# Recognition of a Roseivirga cupin by a minibinder

The target is a cupin type-2 domain-containing protein from Roseivirga.

Target sequence: MNHQFKINALEYTEGKVKGFAGSPLLELKNGAVKMVKVAAHSEYPKHVHPQKTEYAFVVEGTPEFEIDDNTYQCQPGEFYVFPTQAKHKIVNKGDGECVLLIGSINN

Starting binder: MAKLTEEEFIEELRAMSEEGQENGEDANDIVRRLRELAAQYAKDTGIDIDEVEMIMFSVEDEEGLRDDYG

Predicted starting complex, target first:
């Protein structure tokens, strides 16, 4: 287990959803934390996590989060919670990359 | 036009996903088509879109079309 991560030196792996790449920081039985880069003009389609709470801290960029019936125009330094069963969507409408710290806690 | 049953809807989602994956399509392109099918199913049956979406999301997970990045 690595104890130190330098955010600007991480290697990112593309996921299954185009435009979203991740780098793991912490993986436990009951949760995980990763860095996620969101390419320009990309979206993660609306979905739910029935068995975990997810959270996101905006490190860089101005993504848009949809969480249930609310839409948020995000800024760096903001923290968002996606409760279990909450429908949510992550969108980067901008011309630049977003950087998010995304974590989860299993219920 | 004959309305799909829930079981037939699920099988159509699975078939569409498996065909797209076999053809090497990107997961988002597959998901987009599943979302279109789900929207039509909700319209045809009058079932609440929230209920239809929960079924569709479950199939997307089963089919491996998502990851932990969203």
């Amino acid at each position: 287990m690595n104890h130190q991560f330098k955010i600007n030196a991480l290697e990112y792996t593309e996921g299954k959803v185009k435009g979203f790449a991740g780098s793991p920081l912490l993986e436990l039985k009951n949760g995980a934390v990763k860095m996620v880069k969101v390419a320009a003009h990309s979206e993660y389609p609306k979905h739910v996590h029935p068995q975990k709470t997810e959270y996101a801290f905006v490190v860089e960029g101005t993504p848009e989060f949809e969480i249930d019936d609310n839409t948020y125009q995000c800024q760096p330094g903001e923290f968002y919670v996606f409760p279990t069963q909450a429908k949510h969507k992550i969108v980067n409408k901008g011309d630049g990359e977003c950087v998010l710290l995304i974590g989860s806690i299993n219920n | 036009m004959a309305k799909l049953t829930e079981e037939e809807f699920i099988e159509e989602l699975r078939a569409m996903s498996e065909e797209g994956q076999e053809n090497g399509e990107d997961a988002n392109d597959i998901v987009r088509r599943l979302r279109e099918l789900a929207a039509q199913y909700a319209k045809d049956t009058g079932i609440d879109i929230d209920e239809v979406e929960m079924i569709m999301f479950s199939v997307e997970d089963e089919e491996g079309l998502r990851d932990d990045y969203g």

Every structure and effect described here comes from computational prediction, not measurement.

Design 1. R66Q, Y69L and G70H alter the binder's C-terminal tail. R66 rests on target H47, Y69 lies against target G15, F20, A21, G22, K34 and V36, and the G70 backbone hydrogen-bonds to target H47 and H49. Predicted outcome: a large loss of affinity. No reliable binding mode emerges, so the cause is unresolved, and the starting binder remains the baseline.

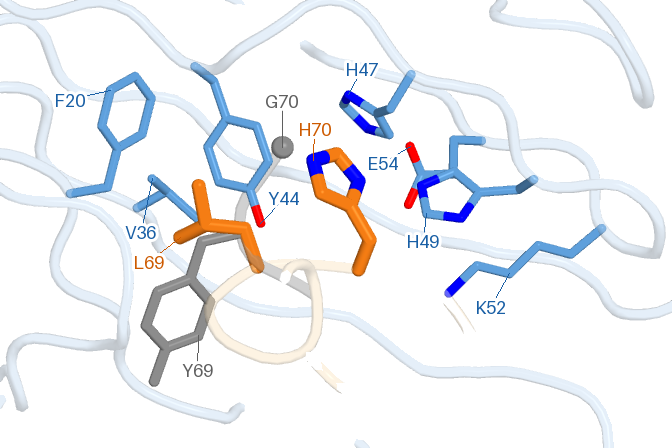
Y69L and G70H near target F20, V36, H47 and H49, with old side chains gray, new ones orange and target residues blue. The close-ups each come from a single predicted structure, whose polar contacts are dashed; the text counts only contacts that most of the models share.

Design 2. A27L in helix 2 accompanies D67G in the tail. Both original residues touch target K16, and D67 hydrogen-bonds to its backbone and to target Y44. Introduced into the baseline, the pair produces a large predicted loss in binding. The binder cannot be placed confidently. Glycine removes side-chain hydrogen bonds and may loosen the tail, though leucine could also contribute.

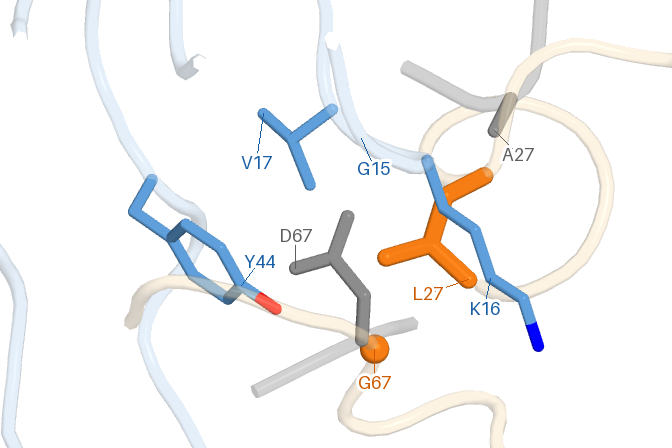
D67G and A27L beside target G15, K16, V17 and Y44.

Design 3. S58H changes a helix 3 residue without steady target contact, and G70V adds a side chain where only backbone engages the target. The predicted binding verdict is improved. H58 meets target P50 and hydrogen-bonds to Q85. V70 packs against target F20 and Y44, keeping its backbone bonds and adding others to E54 and H88. Filling a hydrophobic space plausibly helps, but either substitution could be responsible. This becomes the baseline.

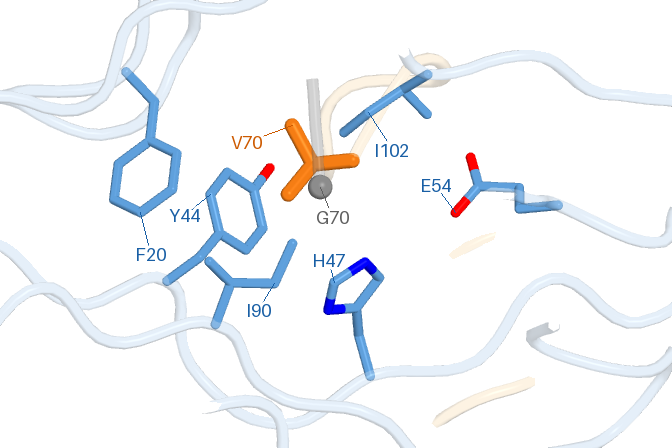
G70V among target F20, Y44, I90 and I102.

Design 4. D61G removes a helix 3 contact with target P50. D68F replaces a tail residue that forms a salt bridge with target K34 and a backbone hydrogen bond with K52. The bottom line is much poorer predicted binding, with no dependable pose. Glycine may destabilize the helix, and phenylalanine cannot pair with lysine's charge.

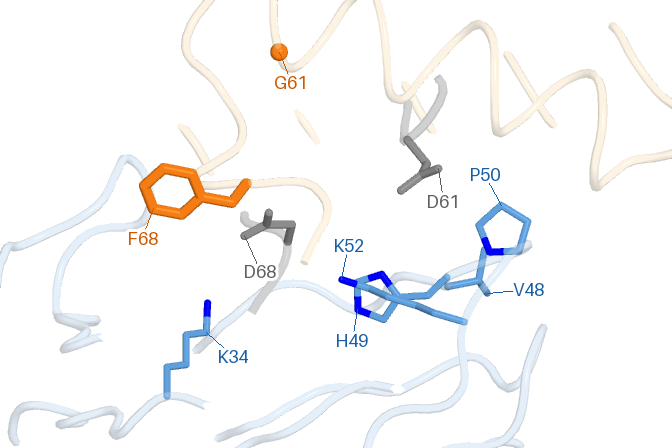
D68F and D61G near target K34, P50 and K52.

Design 5. N28Q in helix 2 joins G64E and R66L in the tail. N28 and G64 hydrogen-bond to target K16, while R66 now leans on target Y44. The predicted outcome is a gain of affinity. Q28 shifts to target V17, E64 keeps the backbone bond, and L66 covers both target Y44 and H47. Leucine may suit these rings, and lower positive charge may suit the lysine-rich site. All three substitutions enter the baseline, their contributions unseparated.

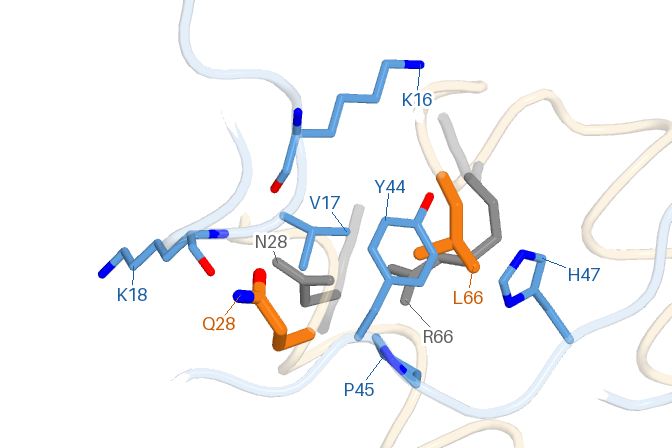
R66L and N28Q near target K16, V17, Y44 and H47.

Design 6. F57W and H58Y enlarge neighboring rings on helix 3. F57 sits against target K46, H47, V48 and K87, while H58 engages target P50 and Q85. Together they produce a loss in modelled binding. Both new rings keep the same partners, but binder E53 and M54 lose contact with target K87. The added bulk may shift the helix slightly.

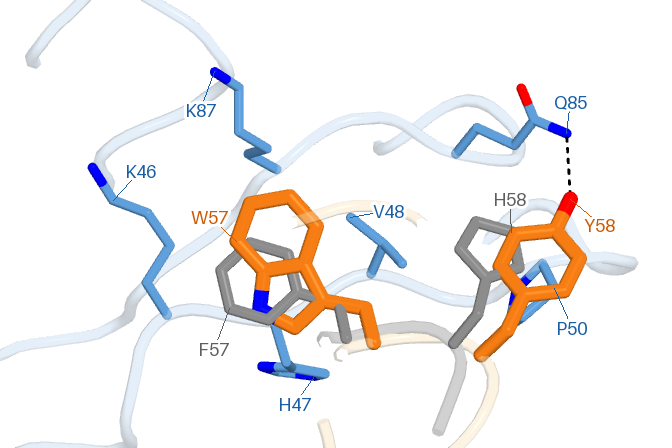
F57W and H58Y against target K46, H47, V48, P50, Q85 and K87.

Design 7. The substitutions are A27Q, D67A and D68I. A27 touches target K16, D67 hydrogen-bonds to target K16, V17 and Y44, and the D68 backbone bonds to target K34. The verdict on predicted binding is greatly worsened, and the complex is left poorly defined. As in design 2, positions 27 and 67 change together, so the aspartate's importance remains an inference.

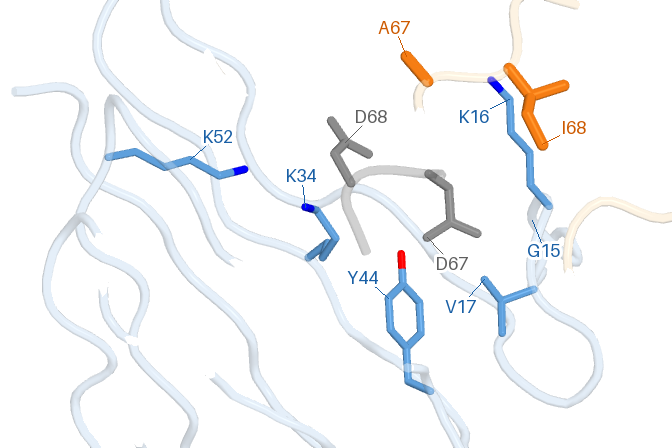
D67A and D68I, overlaid on the baseline pose, near target K16, V17, K34 and Y44.

Design 8. L66Y and Y69R modify the tail. L66 covers target Y44 and H47, while Y69 lies along target G15 and F20–G22 and hydrogen-bonds to the T13 backbone. The upshot is far poorer computed binding. Y66 keeps its partners, but R69 swings toward target I102, forming a salt bridge with target E27 while approaching the like-charged K34. Repulsion and lost aromatic packing probably outweigh the new ion pair.

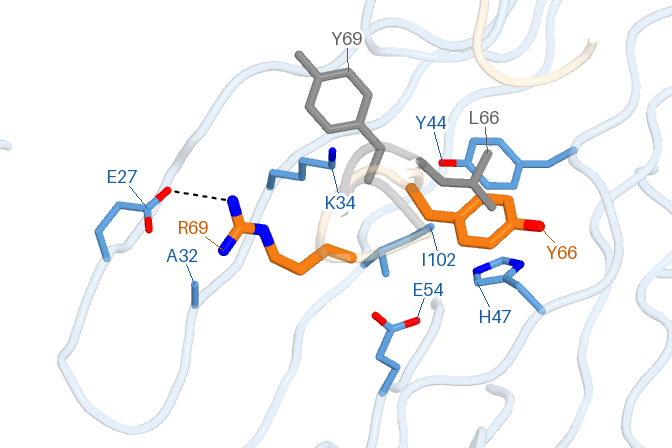
Y69R and L66Y near target E27, K34, Y44, H47 and I102.

Design 9. F57W enlarges the ring resting on target K46–V48 and K87, and D68E lengthens the residue whose backbone bonds to target K34. The prediction is a large loss of affinity. E68 retains that bond, but W57 loses target K46 and K87, and binder R35, M54 and H58 also lose contacts. Both tryptophan designs disturb helix 3 contacts, suggesting that phenylalanine fits better, although neither isolates the substitution.

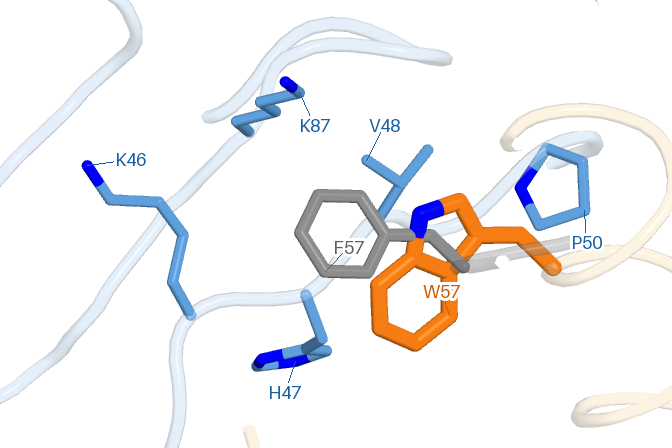
F57W beside target K46, H47, V48 and K87.

Design 10. L65E replaces a tail residue that grazes target K16. V70L enlarges the terminal side chain, now enclosed by target V36, Y44, I90 and I102. In the baseline, these produce a steep predicted loss in binding. No convincing pose results. Leucine may overfill the pocket, or L65 may be needed to support the binder's own shape.

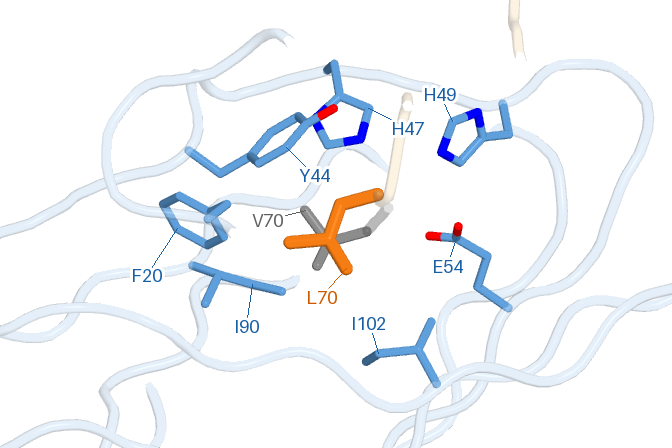
V70L among target F20, Y44, I90 and I102.

Design 11. D61I, E64L and Y69F make the binder less polar. D61 touches target P50, the E64 backbone bonds to target K16, and Y69 combines ring packing with a bond to target T13. The predicted verdict is steady binding. I61 and L64 preserve their contacts, and F69 keeps the packing without the T13 bond, suggesting that the ring matters more than the hydroxyl. The baseline is unchanged.

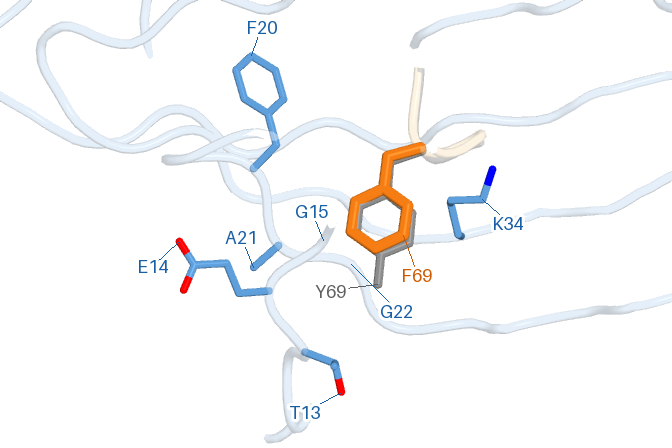
Y69F beside target T13, G15 and F20–G22.

Design 12. M54Q changes a helix 3 residue packed against target V48, Q85 and K87. D67R reverses the charge at the tail's link to target K16, V17 and Y44. The bottom line is much weaker predicted binding. Q54 only brushes target K87, R67 loses the hydrogen bonds, and both salt bridges to target K87 disappear. Two anchoring regions seem to be disrupted at once.

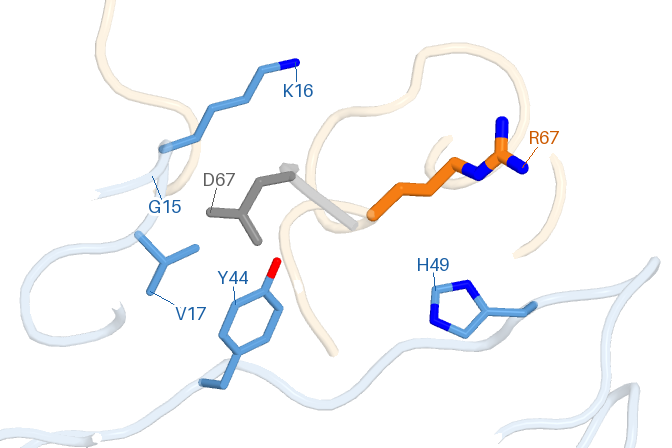
D67R near target K16, V17, Y44 and H49.

Design 13. A27M, E53A and L65V alter two residues adjoining target K16 and, at E53 in helix 3, a salt bridge to target K87. Predicted outcome: a large loss of affinity. The binder's placement becomes uncertain. Losing the ion pair or crowding position 27 could explain this, but no modelled contacts distinguish the possibilities.

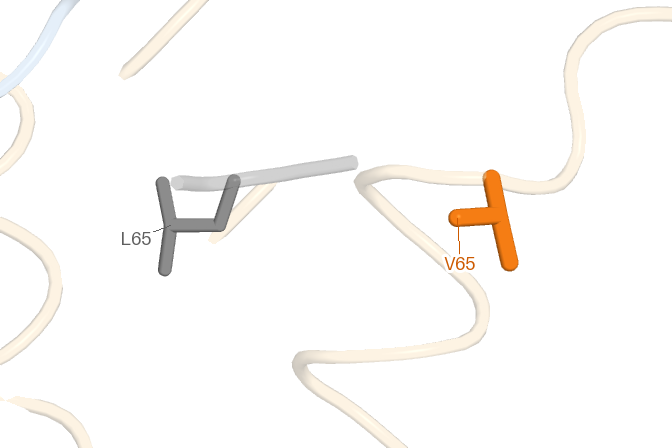
L65V overlaid on the baseline pose, with no target residue close enough to draw.

Design 14. Q28L, L65Y and V70T change residues that respectively touch target V17, skim target K16 and fill the hydrophobic pocket. The combination produces a large loss in computed binding. L28 moves to target P45, Y65 remains peripheral, and T70 leaves the pocket, losing its backbone bonds to target H47 and H49. Threonine resembles valine in shape, so its hydroxyl may be poorly accommodated there.

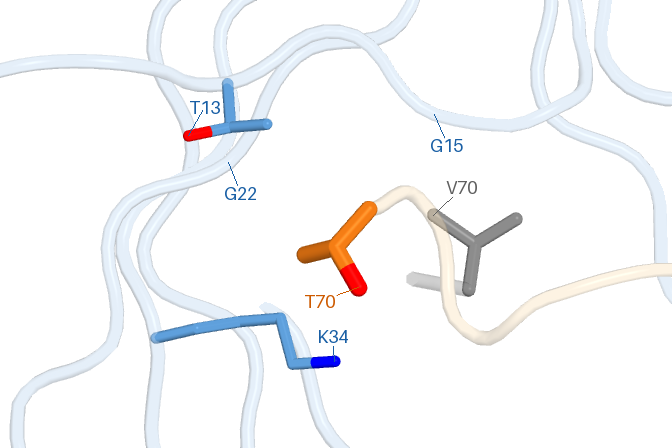
V70T near target T13, G15, G22 and K34, with the old binder overlaid on the new pose.

Design 15. M1G alters the N-terminus, which has no steady target contact, and D61Y changes the residue against target P50. The predicted verdict is improved binding. Y61 stays on the proline, and binder Q28 gains contact with target K18. Aromatic rings pack well against proline, making Y61 the likelier contributor, though it is not tested alone. Both substitutions join the baseline.

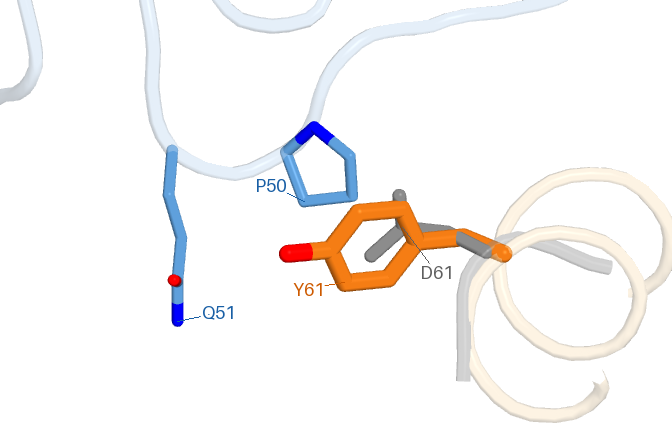
D61Y beside target P50 and Q51.

Design 16. E60M changes a helix 3 residue at the margin of target K46. Y69I replaces the ring lying along target G15 and F20–G22. Overall, predicted binding is poorer. M60 remains marginal, while I69 reaches target V36 but gives up T13, G15 and G22. A branched side chain probably matches this glycine-lined surface less well than a flat ring.

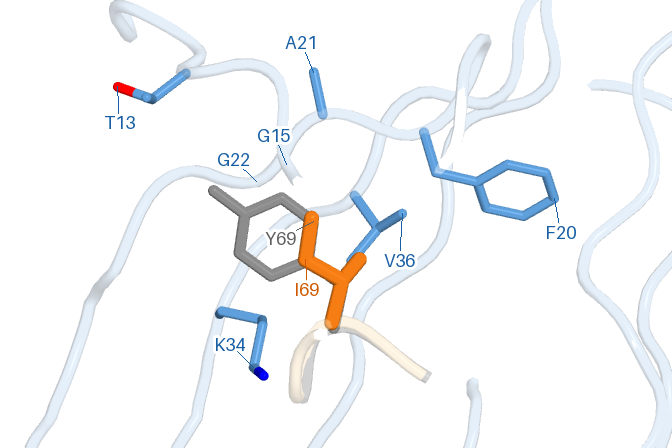
Y69I near target G15, F20–G22 and V36.

Design 17. E22A changes a helix 1 residue without steady target contact, and R35E replaces a helix 2 residue hydrogen-bonded to the target K46 backbone. The predicted outcome is essentially no change in affinity. E35 loses that bond, while binder E53 gains a salt bridge with target K46, perhaps compensating. The baseline stands.

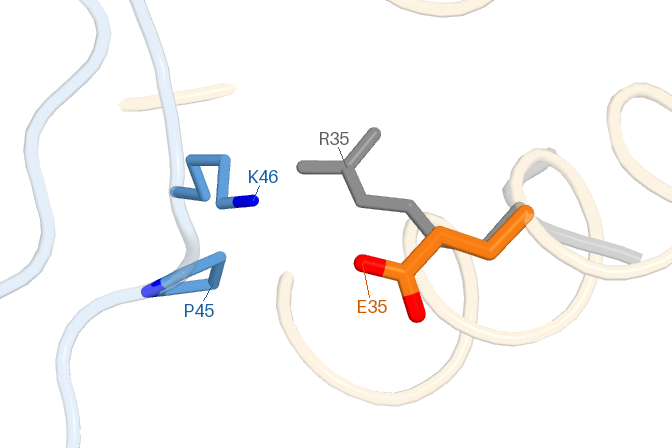
R35E near target P45 and K46.

The best binder is design 15, which carries M1G, N28Q, S58H, D61Y, G64E, R66L and G70V. Its interface is confidently modelled, and its predicted binding is far better than that of the starting binder.

Final binder: GAKLTEEEFIEELRAMSEEGQENGEDAQDIVRRLRELAAQYAKDTGIDIDEVEMIMFHVEYEEELLDDYV

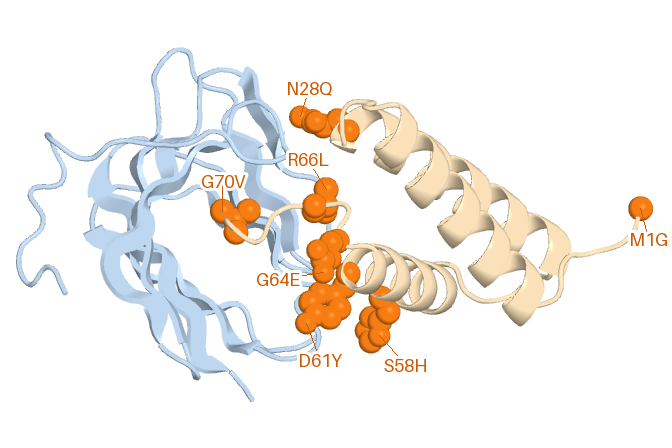
The final complex, with the target pale blue, the binder pale orange and side chains that differ from the start as orange spheres.

The predictions favor a binder that anchors its tail in the target's pocket and lays helix 3 alongside, although each preference is inferred from combined substitutions. In the tail, they favor a compact hydrophobic valine at 70, with its backbone bonded to target H47 and H49, and a flat aromatic ring at 69 against target F20–G22. Aspartate suits position 67, bonding to target K16, V17 and Y44, as well as position 68 near target K34. Leucine at 66 covers target Y44 and H47.

On helix 3, the predictions favor methionine at 54 and phenylalanine at 57 against target V48, histidine at 58 and tyrosine at 61 around target P50, and acids at 50 and 53 facing target K87. They argue against arginine at 67 or 69, tryptophan at 57, larger or polar residues at 70, added bulk at 27 and replacement of L65.